User: What is the target, and where does the binder sit on it?

Model: The target is a DUF4384 domain-containing protein from a Pyrinomonadaceae bacterium, possibly just one domain of it. The site is a surface of strands and loops, which a 94-residue minibinder covers with its first two helices and its N-terminal loop. All structures and outcomes here come from computational prediction, and none is an experimental measurement.

User: Here is the target: MKKQALRIFTTVAFFAVLAAAPAYAQSGSRIVGRATIPFDFVIKNEKAASGQYTVERINSSSGTTVLLLRSADGRGIEMFMPMTVQAGESVDRGKLVFHRYGDQYFLYQIWQSGDQLGHELPKSRRERVLRQEVARAMSQHQKVTIALNR

And the starting binder: PPRQPFDSPEALRDYLQGMRSNARGALARLRREPTLENLARLRRALAVQRTFLRSYRGPGRDAMERVFRRYLAKYRAIRERLGADPALDAPIND

A model of the two together, with the target as the first chain:
Amino acid sequence: MKKQALRIFTTVAFFAVLAAAPAYAQSGSRIVGRATIPFDFVIKNEKAASGQYTVERINSSSGTTVLLLRSADGRGIEMFMPMTVQAGESVDRGKLVFHRYGDQYFLYQIWQSGDQLGHELPKSRRERVLRQEVARAMSQHQKVTIALNR
Amino acid sequence: PPRQPFDSPEALRDYLQGMRSNARGALARLRREPTLENLARLRRALAVQRTFLRSYRGPGRDAMERVFRRYLAKYRAIRERLGADPALDAPIND
Repeated sequence: MKKQALRIFTTVAFFAVLAAAPAYAQSGSRIVGRATIPFDFVIKNEKAASGQYTVERINSSSGTTVLLLRSADGRGIEMFMPMTVQAGESVDRGKLVFHRYGDQYFLYQIWQSGDQLGHELPKSRRERVLRQEVARAMSQHQKVTIALNR
Repeated sequence: PPRQPFDSPEALRDYLQGMRSNARGALARLRREPTLENLARLRRALAVQRTFLRSYRGPGRDAMERVFRRYLAKYRAIRERLGADPALDAPIND
């Protein structure tokens, strides 16, 4: 068995399963976009590895926005309910916005191409501590954007 | 699909900084604690760099390729010492 052929088939089969999941659910979930995140990061107090990700929107009967961040390698899935925020103008390209403190990255906002509304996550406990440390040092965090492609 | 162009020089700079910093941190952690988990962390960081370099044709590509090759050599030396299966390296090989 060729190692390369097995990996290619496994990757294709895994992707096919991911693509079939929305059709199986039929409950209105949809992929918002895909991103390659070049650094490890934090979401909802959980560490996530660098790599390829999908963002999905899951419809709820209450109208509450539920998002799902899923790694392409199958190592992690995080579900969260963000707050709605306004950009002031339509976002031309989808993006993920991170707060950066030194070498630590925290997912802050998700914007879909063509939308005037975005999704903002509350700060994790870890980020709140770092923000206070940076404020005492008279410094600022940085904002880093990563493309979110359809 | 190919990665879209960056919206600004700052966006490209931030992406490259994050990518490089992540690989540097993963290697440093692996050297302090040579575990299969930390080896996999470095492998994933290098896979991101390999994917980027496949499509990137802009300034500094040759220098980035040289740095990537240097980190890949360090990764392979540690993988060999740990006895991990070289087949796991497919995402970082050309």

The first trial is N22M. What happens?

Model: Binder Asn22, in helix 1, lies against target Phe39 and hydrogen bonds to Ser50 and the backbone of Asp40. With methionine, predicted affinity falls sharply. No reliable binding arrangement emerges, probably because methionine cannot replace the amide's hydrogen bonds. The starting design remains the parent, the best design so far, on which each trial builds.

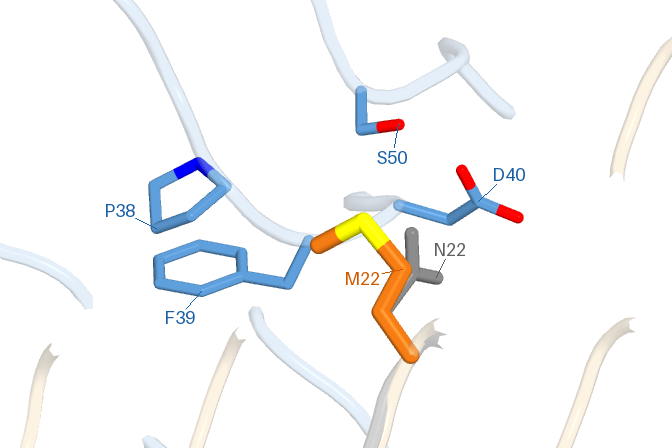
N22M overlaid on the parent's pose near target Pro38, Phe39, Asp40 and Ser50, with the old side chain gray, the new one orange and target residues blue. Only one of the repeated predictions is pictured each time, with dashes for its possible hydrogen bonds; the description keeps to bonds found in a majority of the models.

User: What about T51L?

Model: Binder Thr51, in helix 2, has no consistent contact with the target. The substitution is favored by the calculation and joins the parent. Leu51 rests against target Gln52, while binder Val48 gains contact with target Thr36 and binder Arg44 forms a salt bridge to target Asp73. The longer, nonpolar side chain probably spans a gap that threonine leaves open.

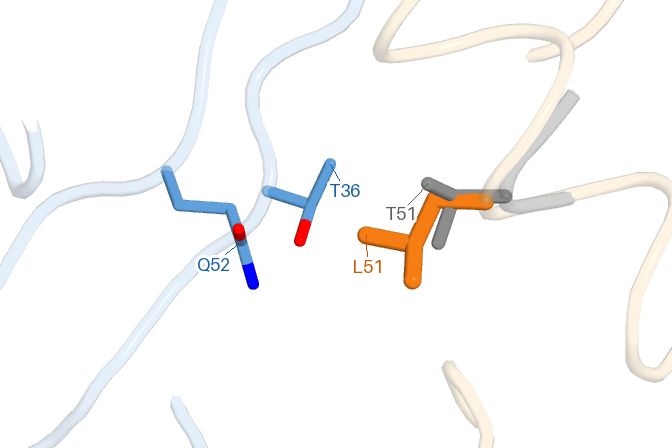
T51L with target Thr36 and Gln52.

User: How does Q4F fare?

Model: Gln4, in the binder's N-terminal loop, only grazes target Thr36, Ile146, Ala147 and Asn149. This variant is predicted to bind worse. The ring finds no steady partner, and the salt bridge from binder Arg44 to target Asp73 disappears, so the added bulk seems to buy nothing.

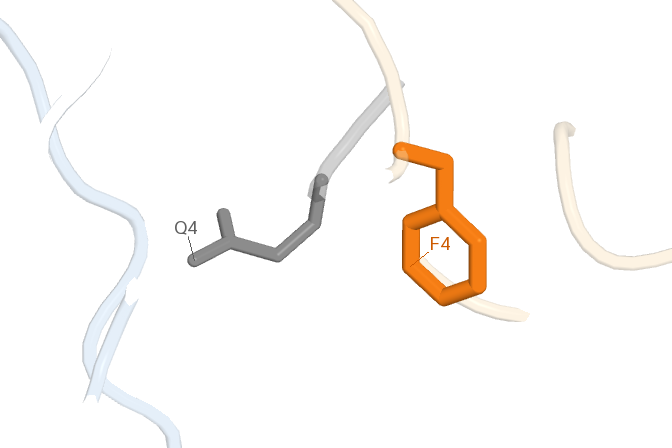
Q4F with the parent overlaid on the new pose and no target residue near enough to draw.

User: And its neighbor, with P5Y?

Model: Binder Pro5 sits against target Arg93 and Ala147. Predicted binding is about the same, so the parent keeps proline. Tyrosine retains both contacts and hydrogen bonds to the backbone of target Gly94 and Leu148, but binder Arg44 loses its salt bridge. The gains and the loss may offset each other.

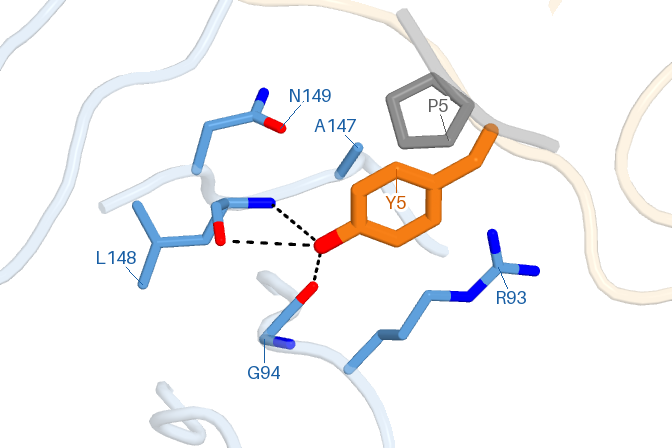
P5Y with target Arg93, Gly94, Ala147, Leu148 and Asn149.

User: What does R41L do?

Model: Binder Arg41, in helix 2, forms a salt bridge with target Asp40. The predicted effect is negative. Leucine only brushes target Ala49, and binder Asn22 loses its hydrogen bond to the Asp40 backbone. Binder Tyr15 and Arg44 gain hydrogen bonds to the backbone of target Thr36 and Ser50 respectively, but these apparently cannot make up for the losses around Asp40.

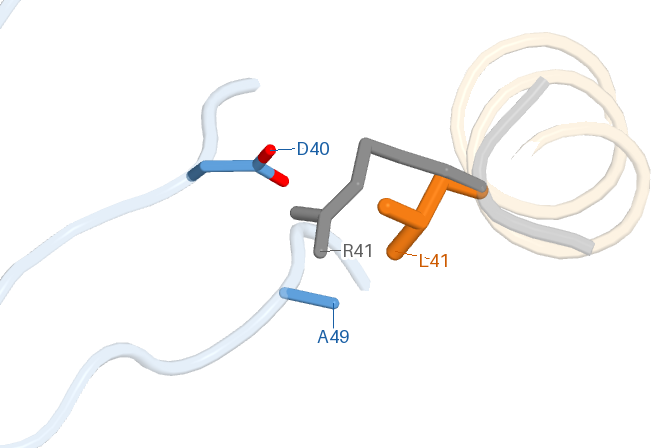
R41L with target Asp40 and Ala49.

User: What if D14M, N22S and R41D come together?

Model: Binder Asp14, in helix 1, touches target Val144, while Asn22 and Arg41 hold the target's Asp40 loop. The combination is strongly disfavored by the calculation, and the binder cannot be placed with confidence. Serine may be too short for asparagine's hydrogen bonds, and Asp41 could repel target Asp40, but the blame cannot be divided among the three.

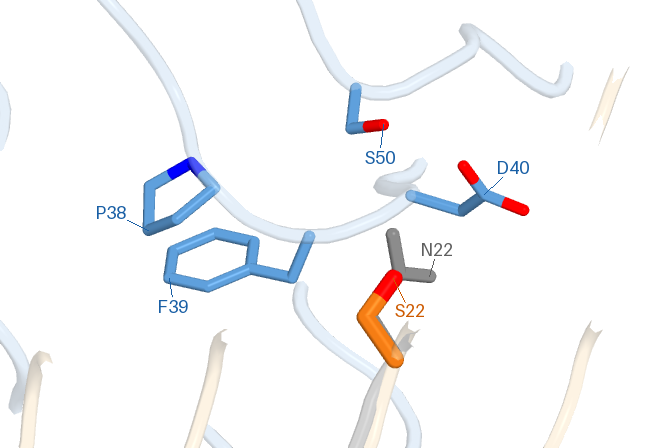
N22S overlaid on the parent's pose near target Pro38, Phe39, Asp40 and Ser50.

User: What about E37D?

Model: Binder Glu37, in helix 2, makes no lasting contact with the target. The variant is expected to be a weaker binder. Aspartate makes none either, so the contacts do not explain this result.

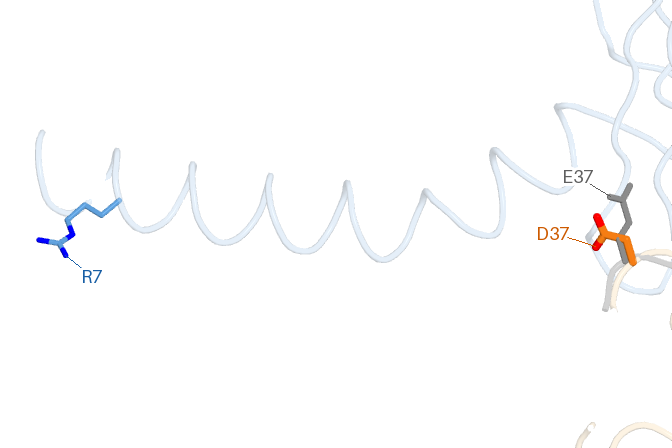
E37D with target Arg7.

User: How does Y15T turn out?

Model: Binder Tyr15, in helix 1, lies against target Pro38 and Ile146. Predicted affinity falls steeply with threonine. The modelled complex becomes uncertain, plausibly because a small, branched side chain cannot cover the nonpolar surface that the ring spans.

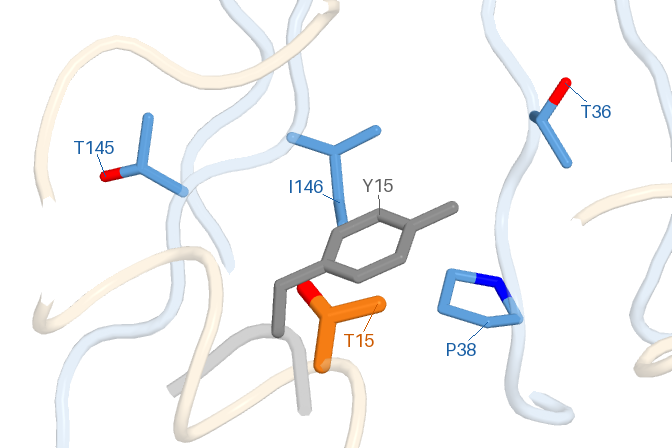
Y15T with target Thr36, Pro38, Thr145 and Ile146.

User: And Y15H at the same position?

Model: This replaces the same tyrosine against target Pro38 and Ile146. The variant is predicted to bind far worse, again without a dependable pose. Histidine is smaller and more polar, which suggests that having a ring is not enough here.

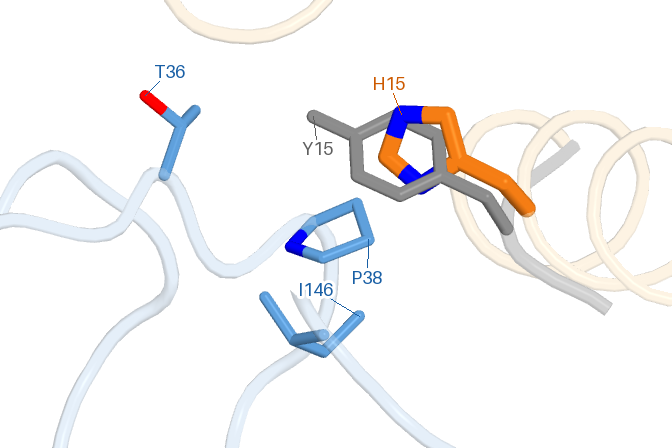
Y15H overlaid on the parent's pose near target Thr36, Pro38 and Ile146.

User: What happens with D7N?

Model: Asp7, in the binder's N-terminal loop, forms a salt bridge with target Arg93. The predicted effect is large and negative, and the binder's placement is no longer trustworthy. Asparagine has nearly the same shape but is neutral, so the charge is probably what matters.

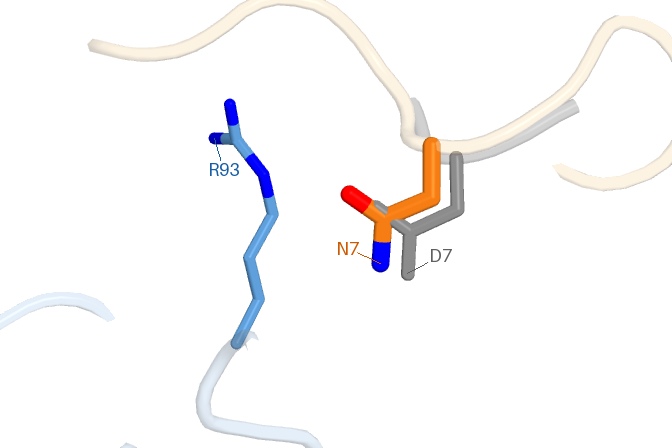
D7N with target Arg93.

User: What about G18W?

Model: Binder Gly18, in helix 1, makes only glancing contact with target Pro38, Phe39 and Tyr105. Tryptophan is heavily disfavored by the calculation, which finds no convincing complex. The helix probably passes so close to the target here that a bulky ring has nowhere to go.

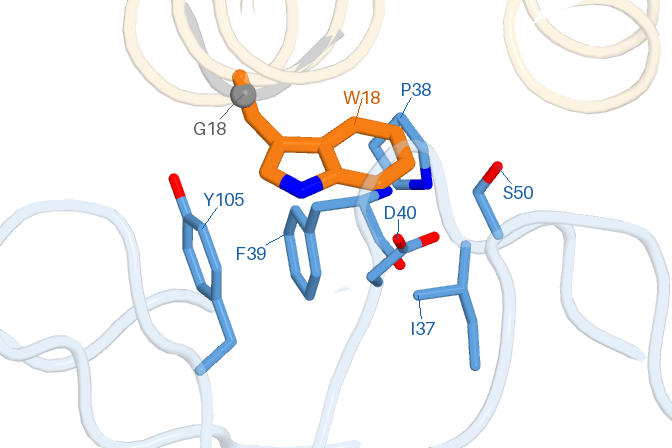
G18W overlaid on the parent's pose among target residues including Pro38, Phe39 and Tyr105.

User: And Q17F?

Model: Binder Gln17, also in helix 1, hydrogen bonds to target Arg100. Predicted affinity is essentially unchanged, and glutamine stays. Phenylalanine leans on the same arginine, apparently trading a hydrogen bond for packing of similar worth.

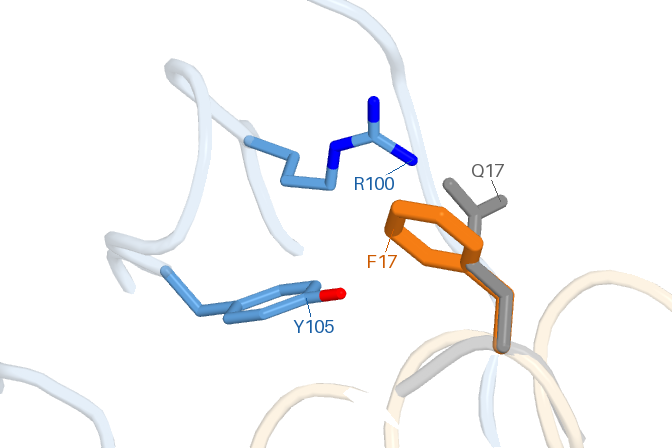
Q17F with target Arg100 and Tyr105.

User: How do D14A, N22R and R44K fare together?

Model: Binder Asp14 touches target Val144, and binder Asn22 bonds to target Asp40 and Ser50. Arg44, in the binder's helix 2, pairs with target Asp73 while lying against the like-charged Arg75. This variant is expected to be a much weaker binder, and it has no well-defined pose. Losing Asn22 is a plausible cause, given N22M, but the other substitutions may contribute.

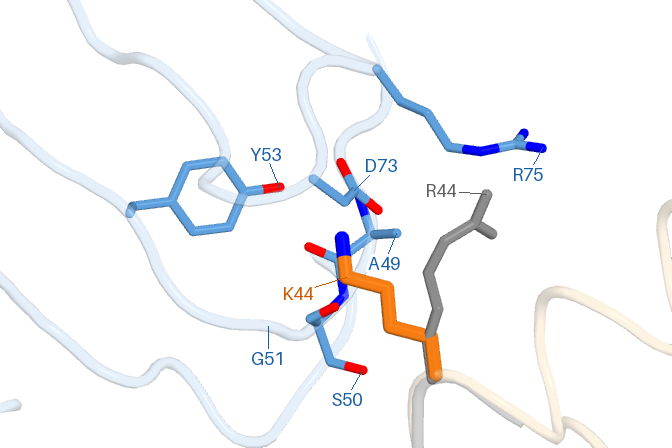
R44K overlaid on the parent's pose near target residues including Ala49, Asp73 and Arg75.

User: What does P5V do?

Model: The parent's Pro5 still contacts target Arg93 and Ala147. Predicted affinity rises, and valine is carried forward. Val5 keeps only the Arg93 contact, so the contacts offer no clear explanation. Simply removing proline seems insufficient, since tyrosine here makes little difference.

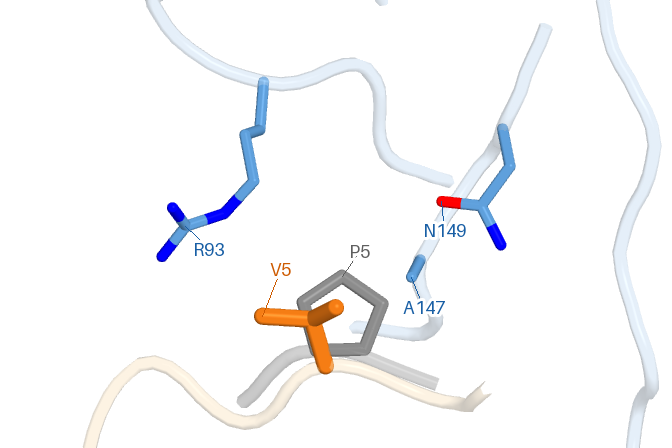
P5V with target Arg93, Ala147 and Asn149.

User: What about R3K?

Model: Binder Arg3, near the start of the chain, just skims target Asn149. The calculation shows no real preference, so the parent is unchanged. Lys3 makes a backbone hydrogen bond to Asn149, which appears to add little.

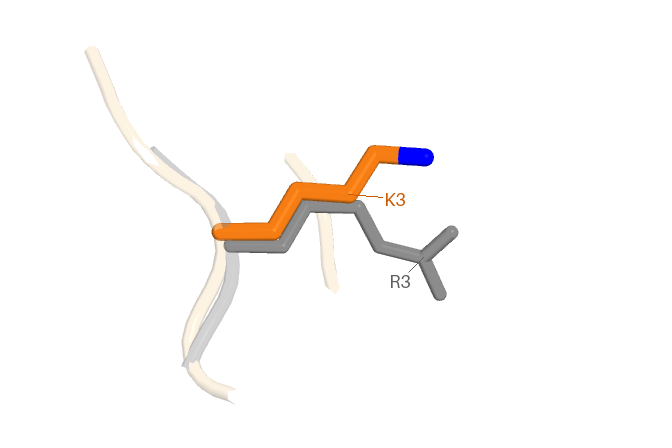
R3K, with no target residue close enough to draw.

User: And Y15F, M19I and R44G together?

Model: Binder Tyr15 and Met19 both rest on target Pro38, with Tyr15 also reaching Ile146, and binder Arg44 pairs with target Asp73. The variant is predicted to bind much worse, and no credible pose is found. The missing hydroxyl, the branched isoleucine or a helix-loosening glycine that cannot form the salt bridge could each contribute, and this trial does not separate them.

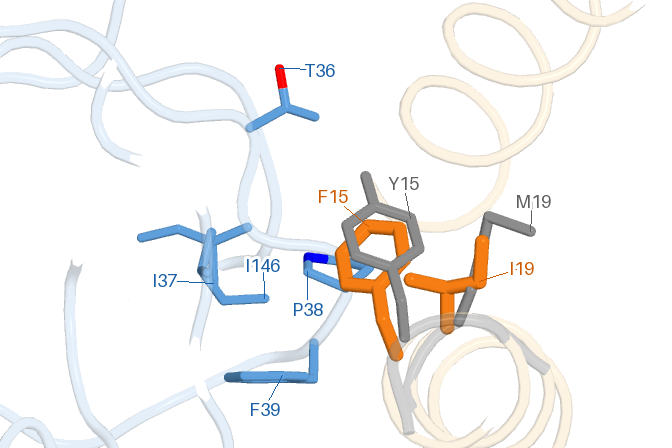
Y15F and M19I overlaid on the parent's pose near target Thr36, Ile37, Pro38, Phe39 and Ile146.

User: What happens with R3K, A63P and N93D?

Model: Binder Arg3 grazes target Asn149, while the binder's Ala63 in helix 3 and Asn93 near the C-terminus have no steady target partners. The predicted effect is positive, and all three enter the parent. None of the new residues holds a steady contact with the target. Elsewhere, binder Tyr15 gains a hydrogen bond to the backbone of target Thr36, binder Arg44 exchanges its salt bridge for contact with target Ala49, and binder Val48 loses touch with target Gly51. The benefit may be indirect. R3K alone is neutral, and no single substitution can be credited.

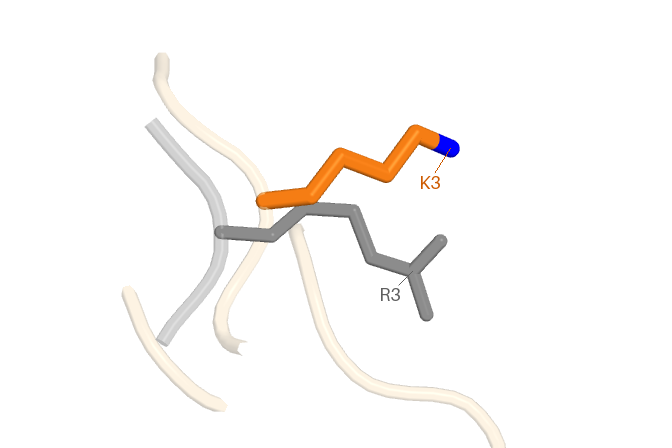
R3K, with no target residue within drawing range.

User: What about D14Y, R24P and R44E?

Model: Binder Asp14 contacts target Val144, binder Arg24 lightly touches target Asp103, and binder Arg44 lies on target Ala49 near Arg75. The set is strongly disfavored by the calculation, leaving no reliable complex. Proline may disrupt helix 1, or tyrosine may crowd the interface. Glutamate might seem suited to target Arg75, but its own effect cannot be read from this combination.

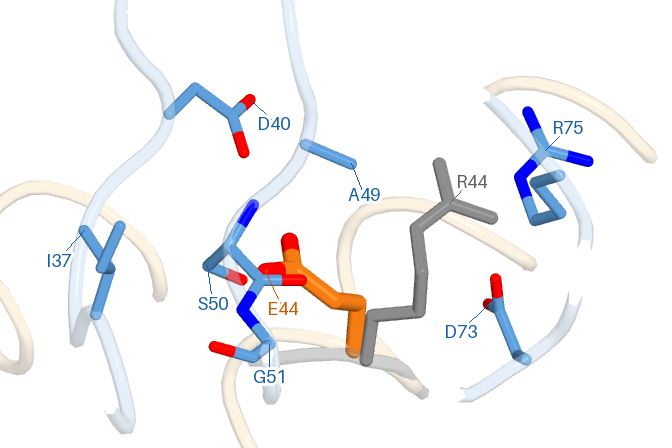
R44E overlaid on the parent's pose near target residues including Ala49, Asp73 and Arg75.

User: Which design is best overall?

Model: The best carries R3K, P5V, T51L, A63P and N93D. It is predicted to bind far better than the starting design, with a confidently modelled interface.

Its sequence is: PPKQVFDSPEALRDYLQGMRSNARGALARLRREPTLENLARLRRALAVQRLFLRSYRGPGRDPMERVFRRYLAKYRAIRERLGADPALDAPIDD

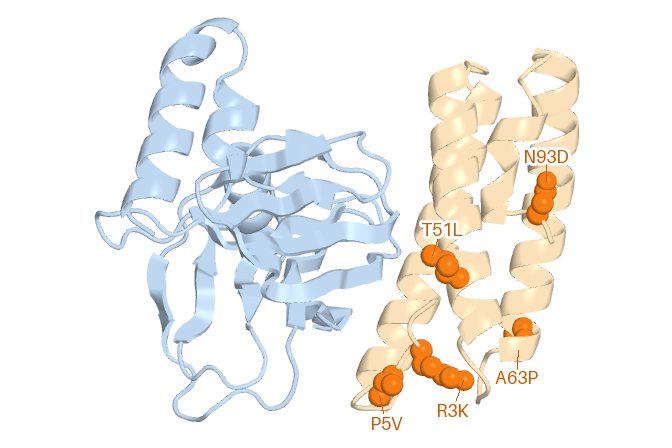
The whole final complex, with the target pale blue, the binder pale orange and side chains that differ from the start as orange spheres.

User: So what does this target want from a binder?

Model: The predictions favor a close fit around the target loop from Pro38 to Asp40. Binder Tyr15 covers target Pro38 and Ile146 with a large aromatic ring, and the binder's nonpolar Met19 and Val48 also surround Pro38. Binder Asn22 supplies a compact amide that bonds to the loop's backbone and to target Ser50. Glycine at binder position 18 probably permits this close approach.

Two charge pairs are also favored, binder Asp7 with target Arg93 and binder Arg41 with target Asp40. The individual predicted gains come from leucine at binder position 51, against target Thr36 and Gln52, and valine at position 5, against target Arg93. Binder position 17 accepts either glutamine or phenylalanine.

The predictions argue against threonine or histidine at binder position 15, a bulky residue at 18, giving up the amide at 22, and removing the charge at 7 or 41. Positions 14, 19, 24 and 44 change only in combinations, so their own needs remain uncertain. Overall, the calculation favors keeping the aromatic, amide and charged anchors while adding modest nonpolar packing beside them.